# A nanobody against a Kocuria MoaD/ThiS family protein

The target was a MoaD/ThiS family protein from Kocuria, or possibly one domain of it. Members of this family are small, ubiquitin-like sulfur carriers.

Target sequence: MTVHYFAAAKAARGVETEELDISDLGNGSPTTLADVLAHLGSAHTEGRASGKTLTEVFARCTFLVDGTSSRREDAVPSTGRLDIMPPFAGG

Starting nanobody: QVQLQESGGGLVQAGGSLRLSCAASGTISSILLMGWYRQAPGKEREFVAAIDSDGDTVYADSVKGRFTISRDNAKNTVYLQMNSLKPEDTAVYYCAVELLDPEIGEYYDYWGQGTQVTVSS

Predicted starting complex, target first:
Amino acid sequence: MTVHYFAAAKAARGVETEELDISDLGNGSPTTLADVLAHLGSAHTEGRASGKTLTEVFARCTFLVDGTSSRREDAVPSTGRLDIMPPFAGG
Amino acid sequence: QVQLQESGGGLVQAGGSLRLSCAASGTISSILLMGWYRQAPGKEREFVAAIDSDGDTVYADSVKGRFTISRDNAKNTVYLQMNSLKPEDTAVYYCAVELLDPEIGEYYDYWGQGTQVTVSS
């Protein structure tokens, strides 16, 4: 699947996009968004911008799987697109 | 402090077009992301579109192909061109920005007051 990072998530990861093979992340079960986020957070632990790690940024992000807001328990497709962007807090 | 001024909302017939604008002013350092959310009566606020400082865009599937987001970095302004409007697009549209304060390394989110878009059949 293609992962696309925006704003603070892009700064924390250091790239705009990456290809990710998620077939092994589900341990025999369908891979969830939580599995993907856990993998990315454990693989990229260095704070790049503002001292925030990727895992810390994920706690405040919105996730779109193929353009639809998704929850961490939702299954993700192996060939889809994941957009990771910080949420806007309501005022 | 940052203030957001939205404009361009109104009443339009189905199939019509509107262009929303949102200008950011005040103490502005680095605006990383500008975007739009909307909230219809009785529904949760939902994401519409966003554009980052590099010009990368993201759209909710429900508006893809009909709405176009753009920004003018010199004016700190974001635009939403809404074409082929449907009654389902009726909502209050909120402009939002995320900026980084480089002095303390913190992220701040700011919201506009919202502008009403009503699409009649």

The site on the target took in the stretch from F6 to A11, strand residues such as L64 and M85, the helical R60, and the tail from P86 onward. Numbering is sequential along each chain, with no antibody scheme applied. All structures and changes in binding described here were predicted, and none was measured.

## CDR2 and the base of CDR3

Trial 1 was D56→P in CDR2. The binder's aspartate had formed a salt bridge with target K10 while sitting close to the like charge of target E16. With the substitution applied, contact with the target was predicted to strengthen, and this became the running best. Proline packed against E16, and binder D52 gained a hydrogen bond to the backbone of target A7. Relief of repulsion and a stiffer loop may together have outweighed the lost salt bridge.

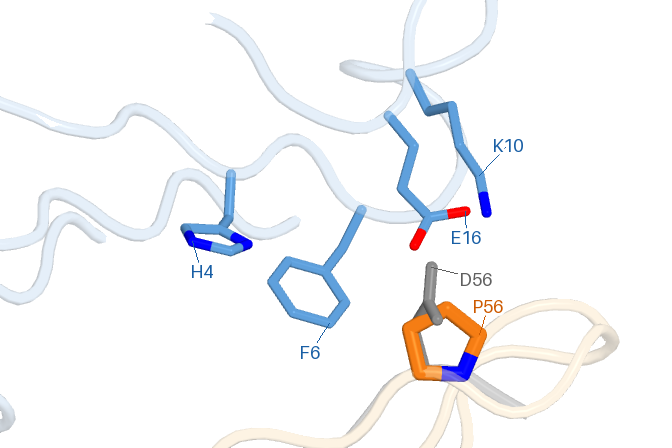
D56→P, with the old side chain in gray, the new one in orange, and target H4, F6, K10 and E16 in blue. These views use one predicted model apiece and draw its polar contacts as dashes; some don't hold up in repeat predictions, and the text doesn't count them.

Trial 2 was Y107→M in CDR3, where the tyrosine had rested against target A8, A49 and S50. Here the call was that binding went down. Methionine kept only A8, suggesting that a flexible chain covered this patch less well than a broad ring.

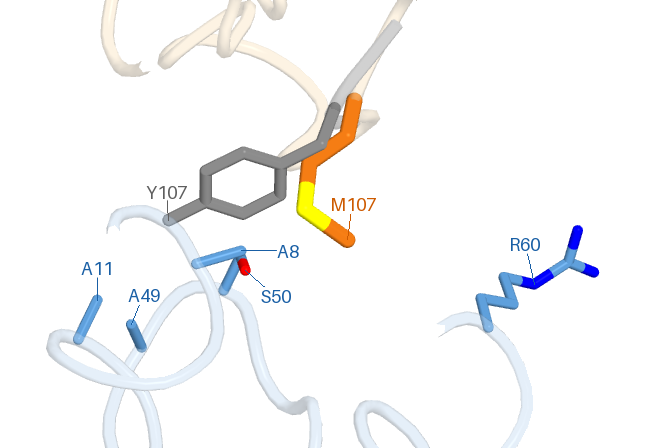
Y107→M with target A8, A11, A49, S50 and R60.

Trial 3 was A96→P + Y107→D. Binder A96 had lain against target F88, and Y107 against that same patch. The binder with this pair was predicted to underperform the running best. Proline still met F88, but aspartate found no lasting contact. Losing the ring was a plausible cause, though the proline may also have contributed.

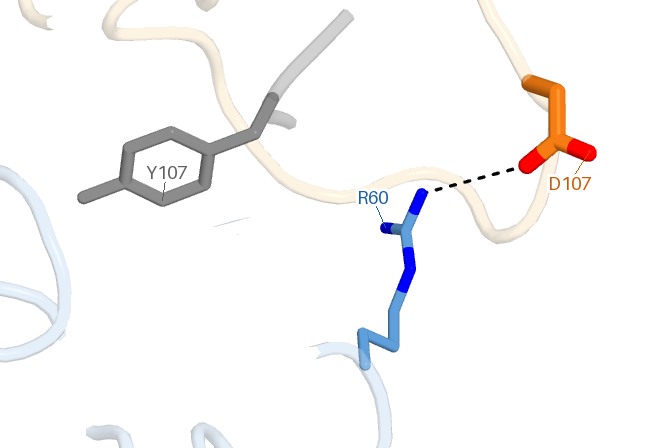
Y107→D with target R60, the old binder laid onto the new pose.

Trial 4 was V97→L + Y107→I. Binder V97 had only grazed target F88, while Y107 spanned A8, A49 and S50. With both applied, modelled binding weakened. Leucine also just grazed F88, and isoleucine hardly reached A8. New contacts elsewhere, including binder L32 against target A8, apparently did not compensate, although the two substitutions could not be judged separately.

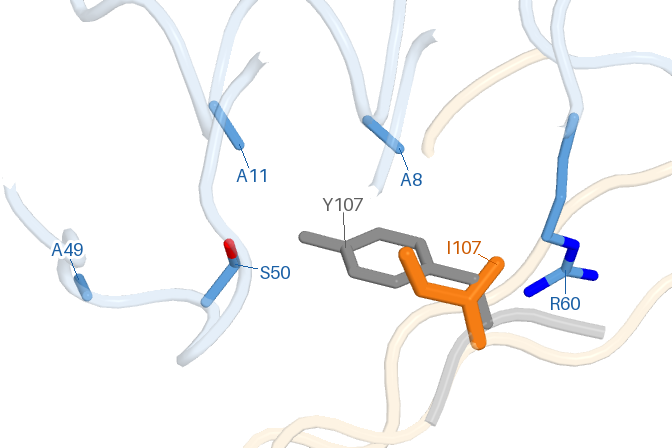
Y107→I with target A8, A11, A49, S50 and R60.

## The faces opposite target F6 and A8

Trial 5 was D52→G in CDR2. The binder's aspartate had packed against target F6 and A7, hydrogen-bonded to the A7 backbone and formed a salt bridge with K10. The call was that binding went sharply down. No reliable placement of the binder emerged, so there were no new contacts to read. Glycine could supply none of those side-chain interactions and may have loosened the loop as well.

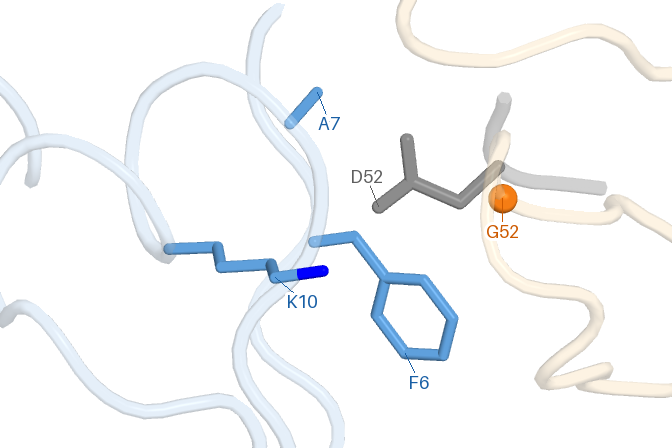
D52→G with target F6, A7 and K10.

Trial 6 was V58→R, replacing a CDR2 valine that sat against target F6, D83 and M85. This binder was expected to underperform the running best. Arginine kept those neighbors and formed a salt bridge with D83, but it also pressed against the positive target R81. Binder D61 stopped packing on target G67. Repulsion and extra bulk probably cost more than the salt bridge returned.

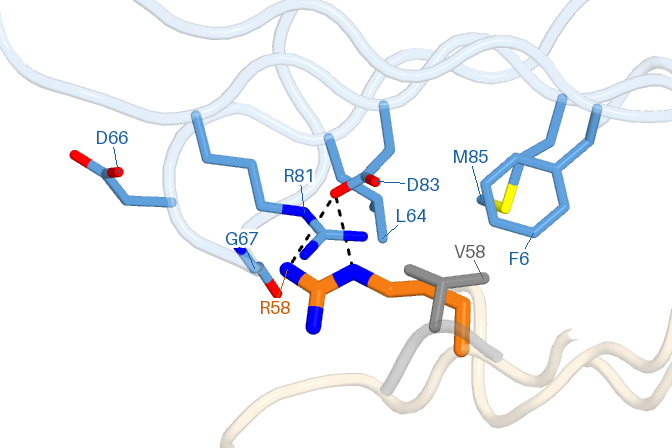
V58→R with target F6, L64, R81, D83 and M85.

Trial 7 was D52→G + Y107→M, changing both the binder's link to target F6, A7 and K10 and its ring over A8, A49 and S50. With the pair applied, predicted binding weakened greatly. The complex again could not be modelled with confidence, much as with D52→G alone.

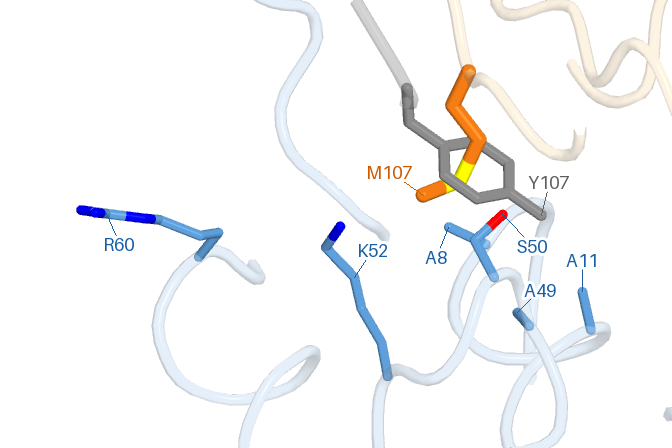
Y107→M in the paired substitution, with target A8, A11, A49, S50, K52 and R60.

Trial 8 was Y107→G, removing the side chain that covered target A8, A49 and S50. The computed call was that binding went down. Glycine held no stable contact. Binder D109 gained a hydrogen bond to the backbone of target A89, but that seemingly could not replace the lost packing.

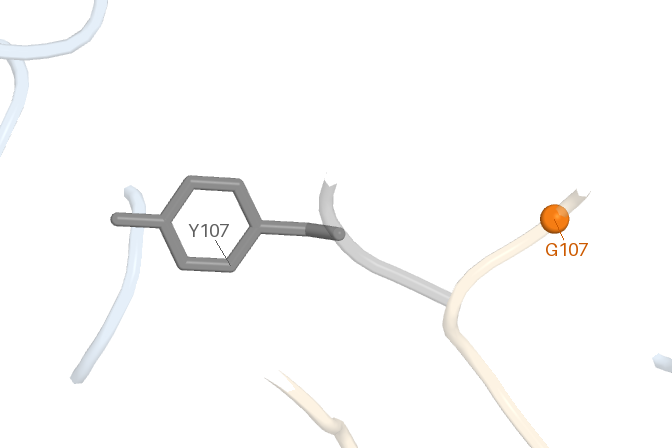
Y107→G, with the old binder laid onto the new pose and no target residue near enough to draw.

Trial 9 was Y107→V, again in place of the ring lying across that patch. The binder with valine was predicted to fall short of the running best. Valine only brushed target A8, as isoleucine had. Being hydrophobic did not seem sufficient here, and reach and shape probably mattered too.

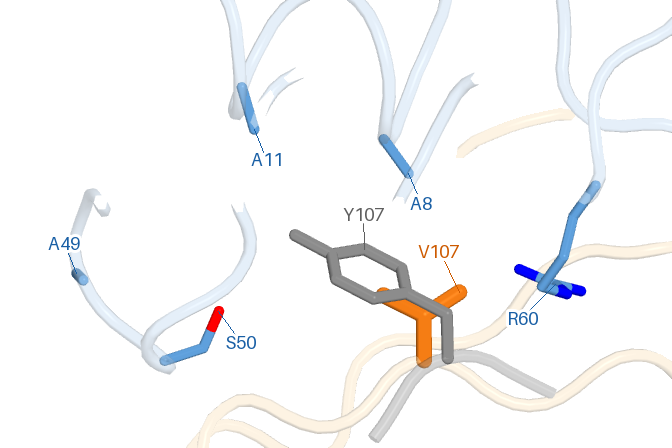
Y107→V with target A8, A11, A49, S50 and R60.

Trial 10 was V58→Y, at the valine nestled against target F6, D83 and M85. With it applied, contact with the target was expected to weaken severely. No trustworthy binding arrangement was found. Taken with the arginine result, this suggested limited room, with a rigid ring harder to accommodate than a flexible chain.

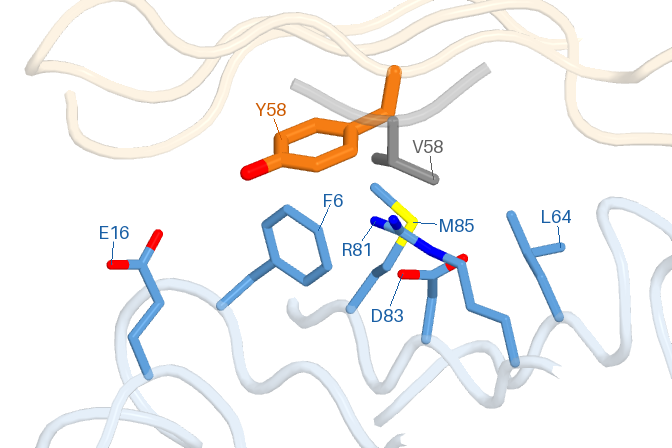
V58→Y with target F6, E16, L64, R81, D83 and M85.

## Along the CDR3 loop

Trial 11 was E98→D + Y107→F. In the running best, binder E98 packed against target P86, and Y107 against A8, A49 and S50. The call was that binding went up, and both substitutions were carried forward. The shorter aspartate kept P86, added packing on target A7, hydrogen-bonded to the A8 backbone and formed a salt bridge with R60. Phenylalanine stayed on A8 and A49, while binder Y37 gained a hydrogen bond to target T62. A better-placed acid beside a preserved ring was a reasonable explanation, but neither substitution was tried alone.

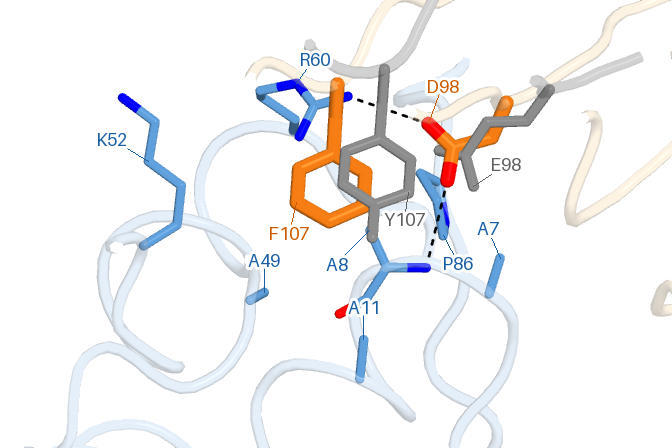
E98→D + Y107→F with target A7, A8, A49, R60 and P86.

Trial 12 was P102→F + E106→I. Binder P102 had made no lasting contact, whereas E106 formed a salt bridge with target K52. This binder was predicted to underperform the running best. The new phenylalanine only skimmed target S50, isoleucine held on to nothing, and binder Y37 lost its hold on target T62 and P87. The missing salt bridge was a likely cost, though this trial alone could not assign blame.

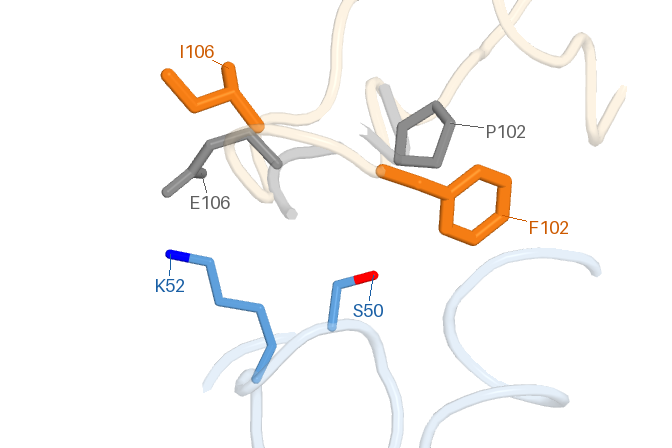
P102→F + E106→I with target S50 and K52.

Trial 13 was F107→E, replacing the ring that rested on target A8 and A49. With it applied, modelled binding weakened. Glutamate made only glancing contact with A8 and R60 and formed no salt bridge with that arginine. A charged side chain appeared to be a poor substitute for a ring on these alanines.

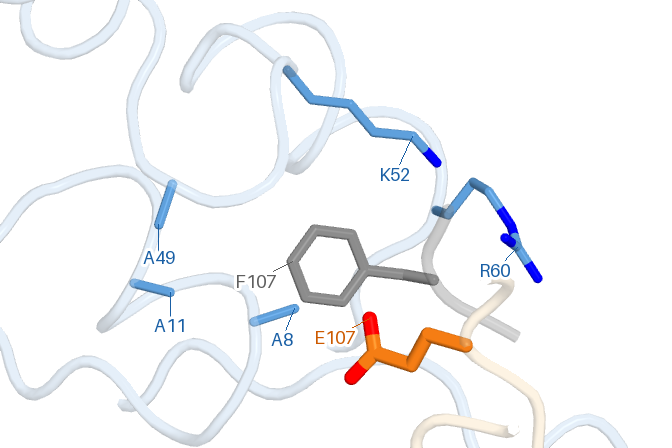
F107→E with target A8, A11, A49, K52 and R60.

Trial 14 was P102→F alone, at a binder position with no consistent target contact. The computed call was that binding went up, making this the running best. Phenylalanine did not settle on the target either, although framework E44 gained a salt bridge with target R71. The local contacts did not explain the gain, which may have come through loop shape. The result did point to E106→I as the liability in trial 12.

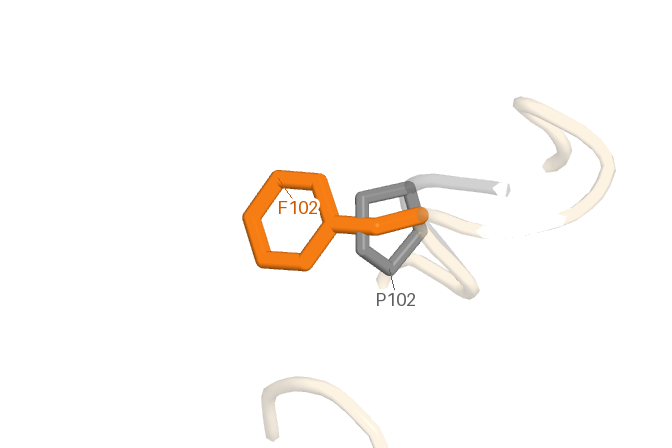
P102→F, with no target residue near enough to draw.

Trial 15 was G105→D, at a binder glycine that lightly touched target S50. This binder was predicted to trail the running best by a wide margin. Aspartate made no stable contact, and the binder lost the Y37 hydrogen bond to target T62, along with packing of A96 on target P87 and D98 on target A7. Glycine may have allowed a backbone shape that helped seat the loop.

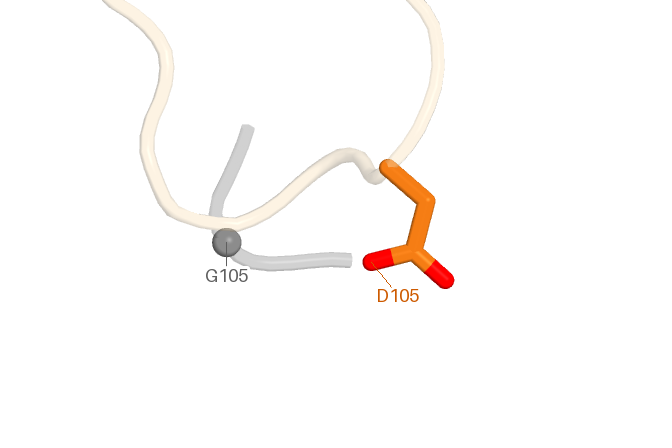
G105→D, with the old binder laid onto the new pose and no target residue near enough to draw.

Trial 16 was A96→I + G105→D. Binder A96 had packed against target P87, with G105 at the edge of S50. With both applied, predicted binding weakened. Isoleucine stayed on P87, and D105 now packed against S50 and made a backbone hydrogen bond to it. The loss was milder than with G105→D alone, so isoleucine may have partly offset the disturbance.

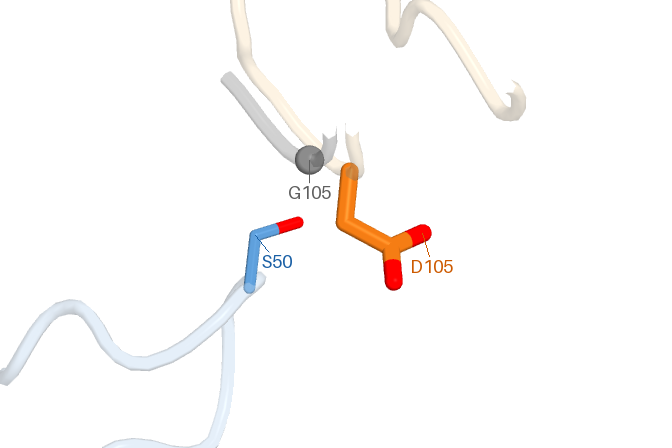
G105→D in the paired substitution, with target S50.

## CDR1 and CDR2 around target F6

Trial 17 was L33→M in CDR1, where leucine packed against target F6 and M85. The call was that binding went steeply down. Methionine kept F6 and reached A7, P86 and F88, but left M85. Binder Y37 traded target T62 and P87 for F88, and binder E44 lost its salt bridge with target R71. The longer side chain seemed to favor a different, poorer fit against the target's tail.

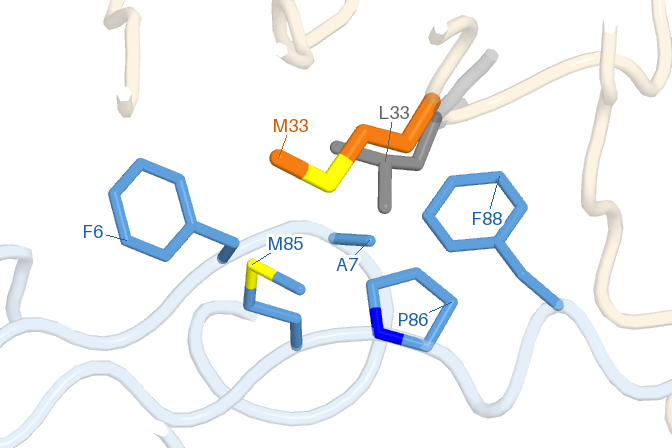
L33→M with target F6, A7, M85, P86 and F88.

Trial 18 was D52→Q. The binder's aspartate had packed on target F6, hydrogen-bonded to the A7 backbone and paired with K10. The binder with glutamine was expected to underperform the running best. It kept the packing and the hydrogen bond but lost the salt bridge, and binder P56 slipped off F6. The charge therefore appeared to matter, while the retained contacts may explain why this cost less than glycine had.

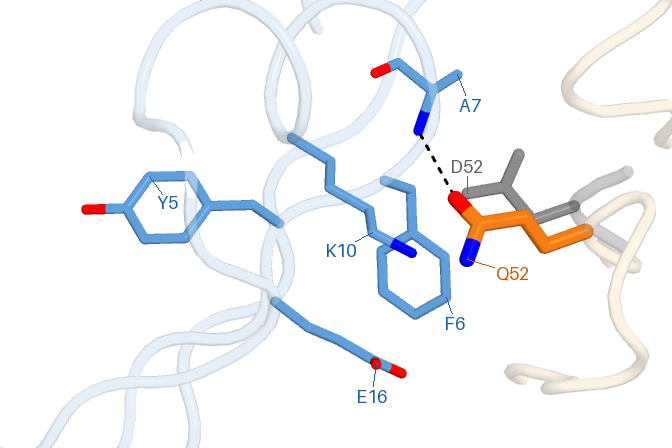
D52→Q with target Y5, F6, A7, K10 and E16.

Trial 19 was P56→L, replacing a binder proline that now rested on target F6. With it applied, contact with the target was predicted to weaken greatly. Leucine touched both F6 and E16, yet the links from binder L33 to target M85, Y37 to T62 and E44 to R71 all disappeared. Since leucine is also uncharged, proline's advantage probably involved its compact, rigid ring and went beyond removing an acid.

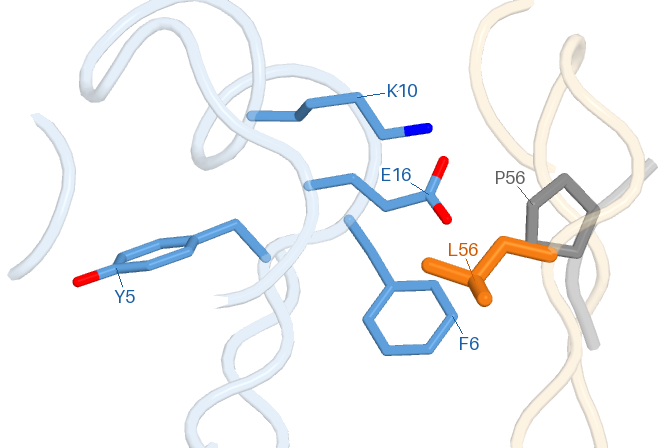
P56→L with target Y5, F6, K10 and E16.

## The interface as a whole

The best design overall came from trial 14 and carried D56→P + E98→D + P102→F + Y107→F. It was predicted to bind far better than the starting nanobody, with moderate confidence in the modelled interface.

Final nanobody: QVQLQESGGGLVQAGGSLRLSCAASGTISSILLMGWYRQAPGKEREFVAAIDSDGPTVYADSVKGRFTISRDNAKNTVYLQMNSLKPEDTAVYYCAVDLLDFEIGEFYDYWGQGTQVTVSS

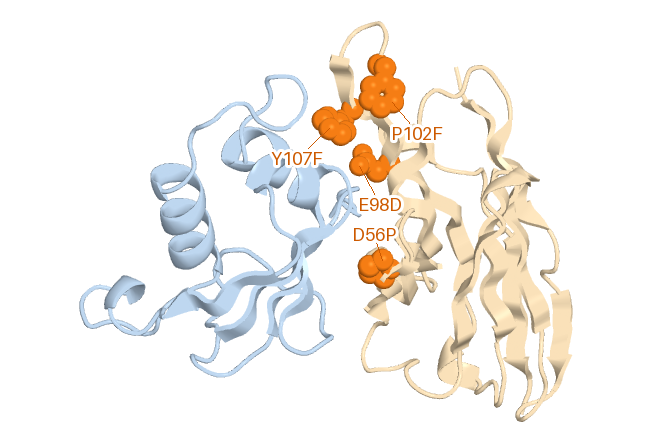
The final complex, with the target in pale blue, the binder in pale orange and the side chains that differ from the start as orange spheres.

Around target F6 and M85, the predictions favored compact nonpolar side chains: leucine at binder position 33, proline at 56 and valine at 58. They favored an aromatic ring at 107 over target A8 and A49, and acids facing the target's basic residues, with D52 opposite K10, D98 opposite R60 and probably E106 opposite K52. Glycine was preferred to aspartate at 105, and phenylalanine to proline at 102, though neither preference was explained by direct contacts. Framework Y37, F47 and W111 covered target T62, L64, M85, P87 and A89 between them, but were never varied.

The predictions argued against longer or bulkier side chains around target F6, a positive charge beside target R81, removing the acid at binder position 52, and giving up the ring at 107. Touching more target residues was no guarantee of stronger predicted binding when the rest of the interface shifted in return.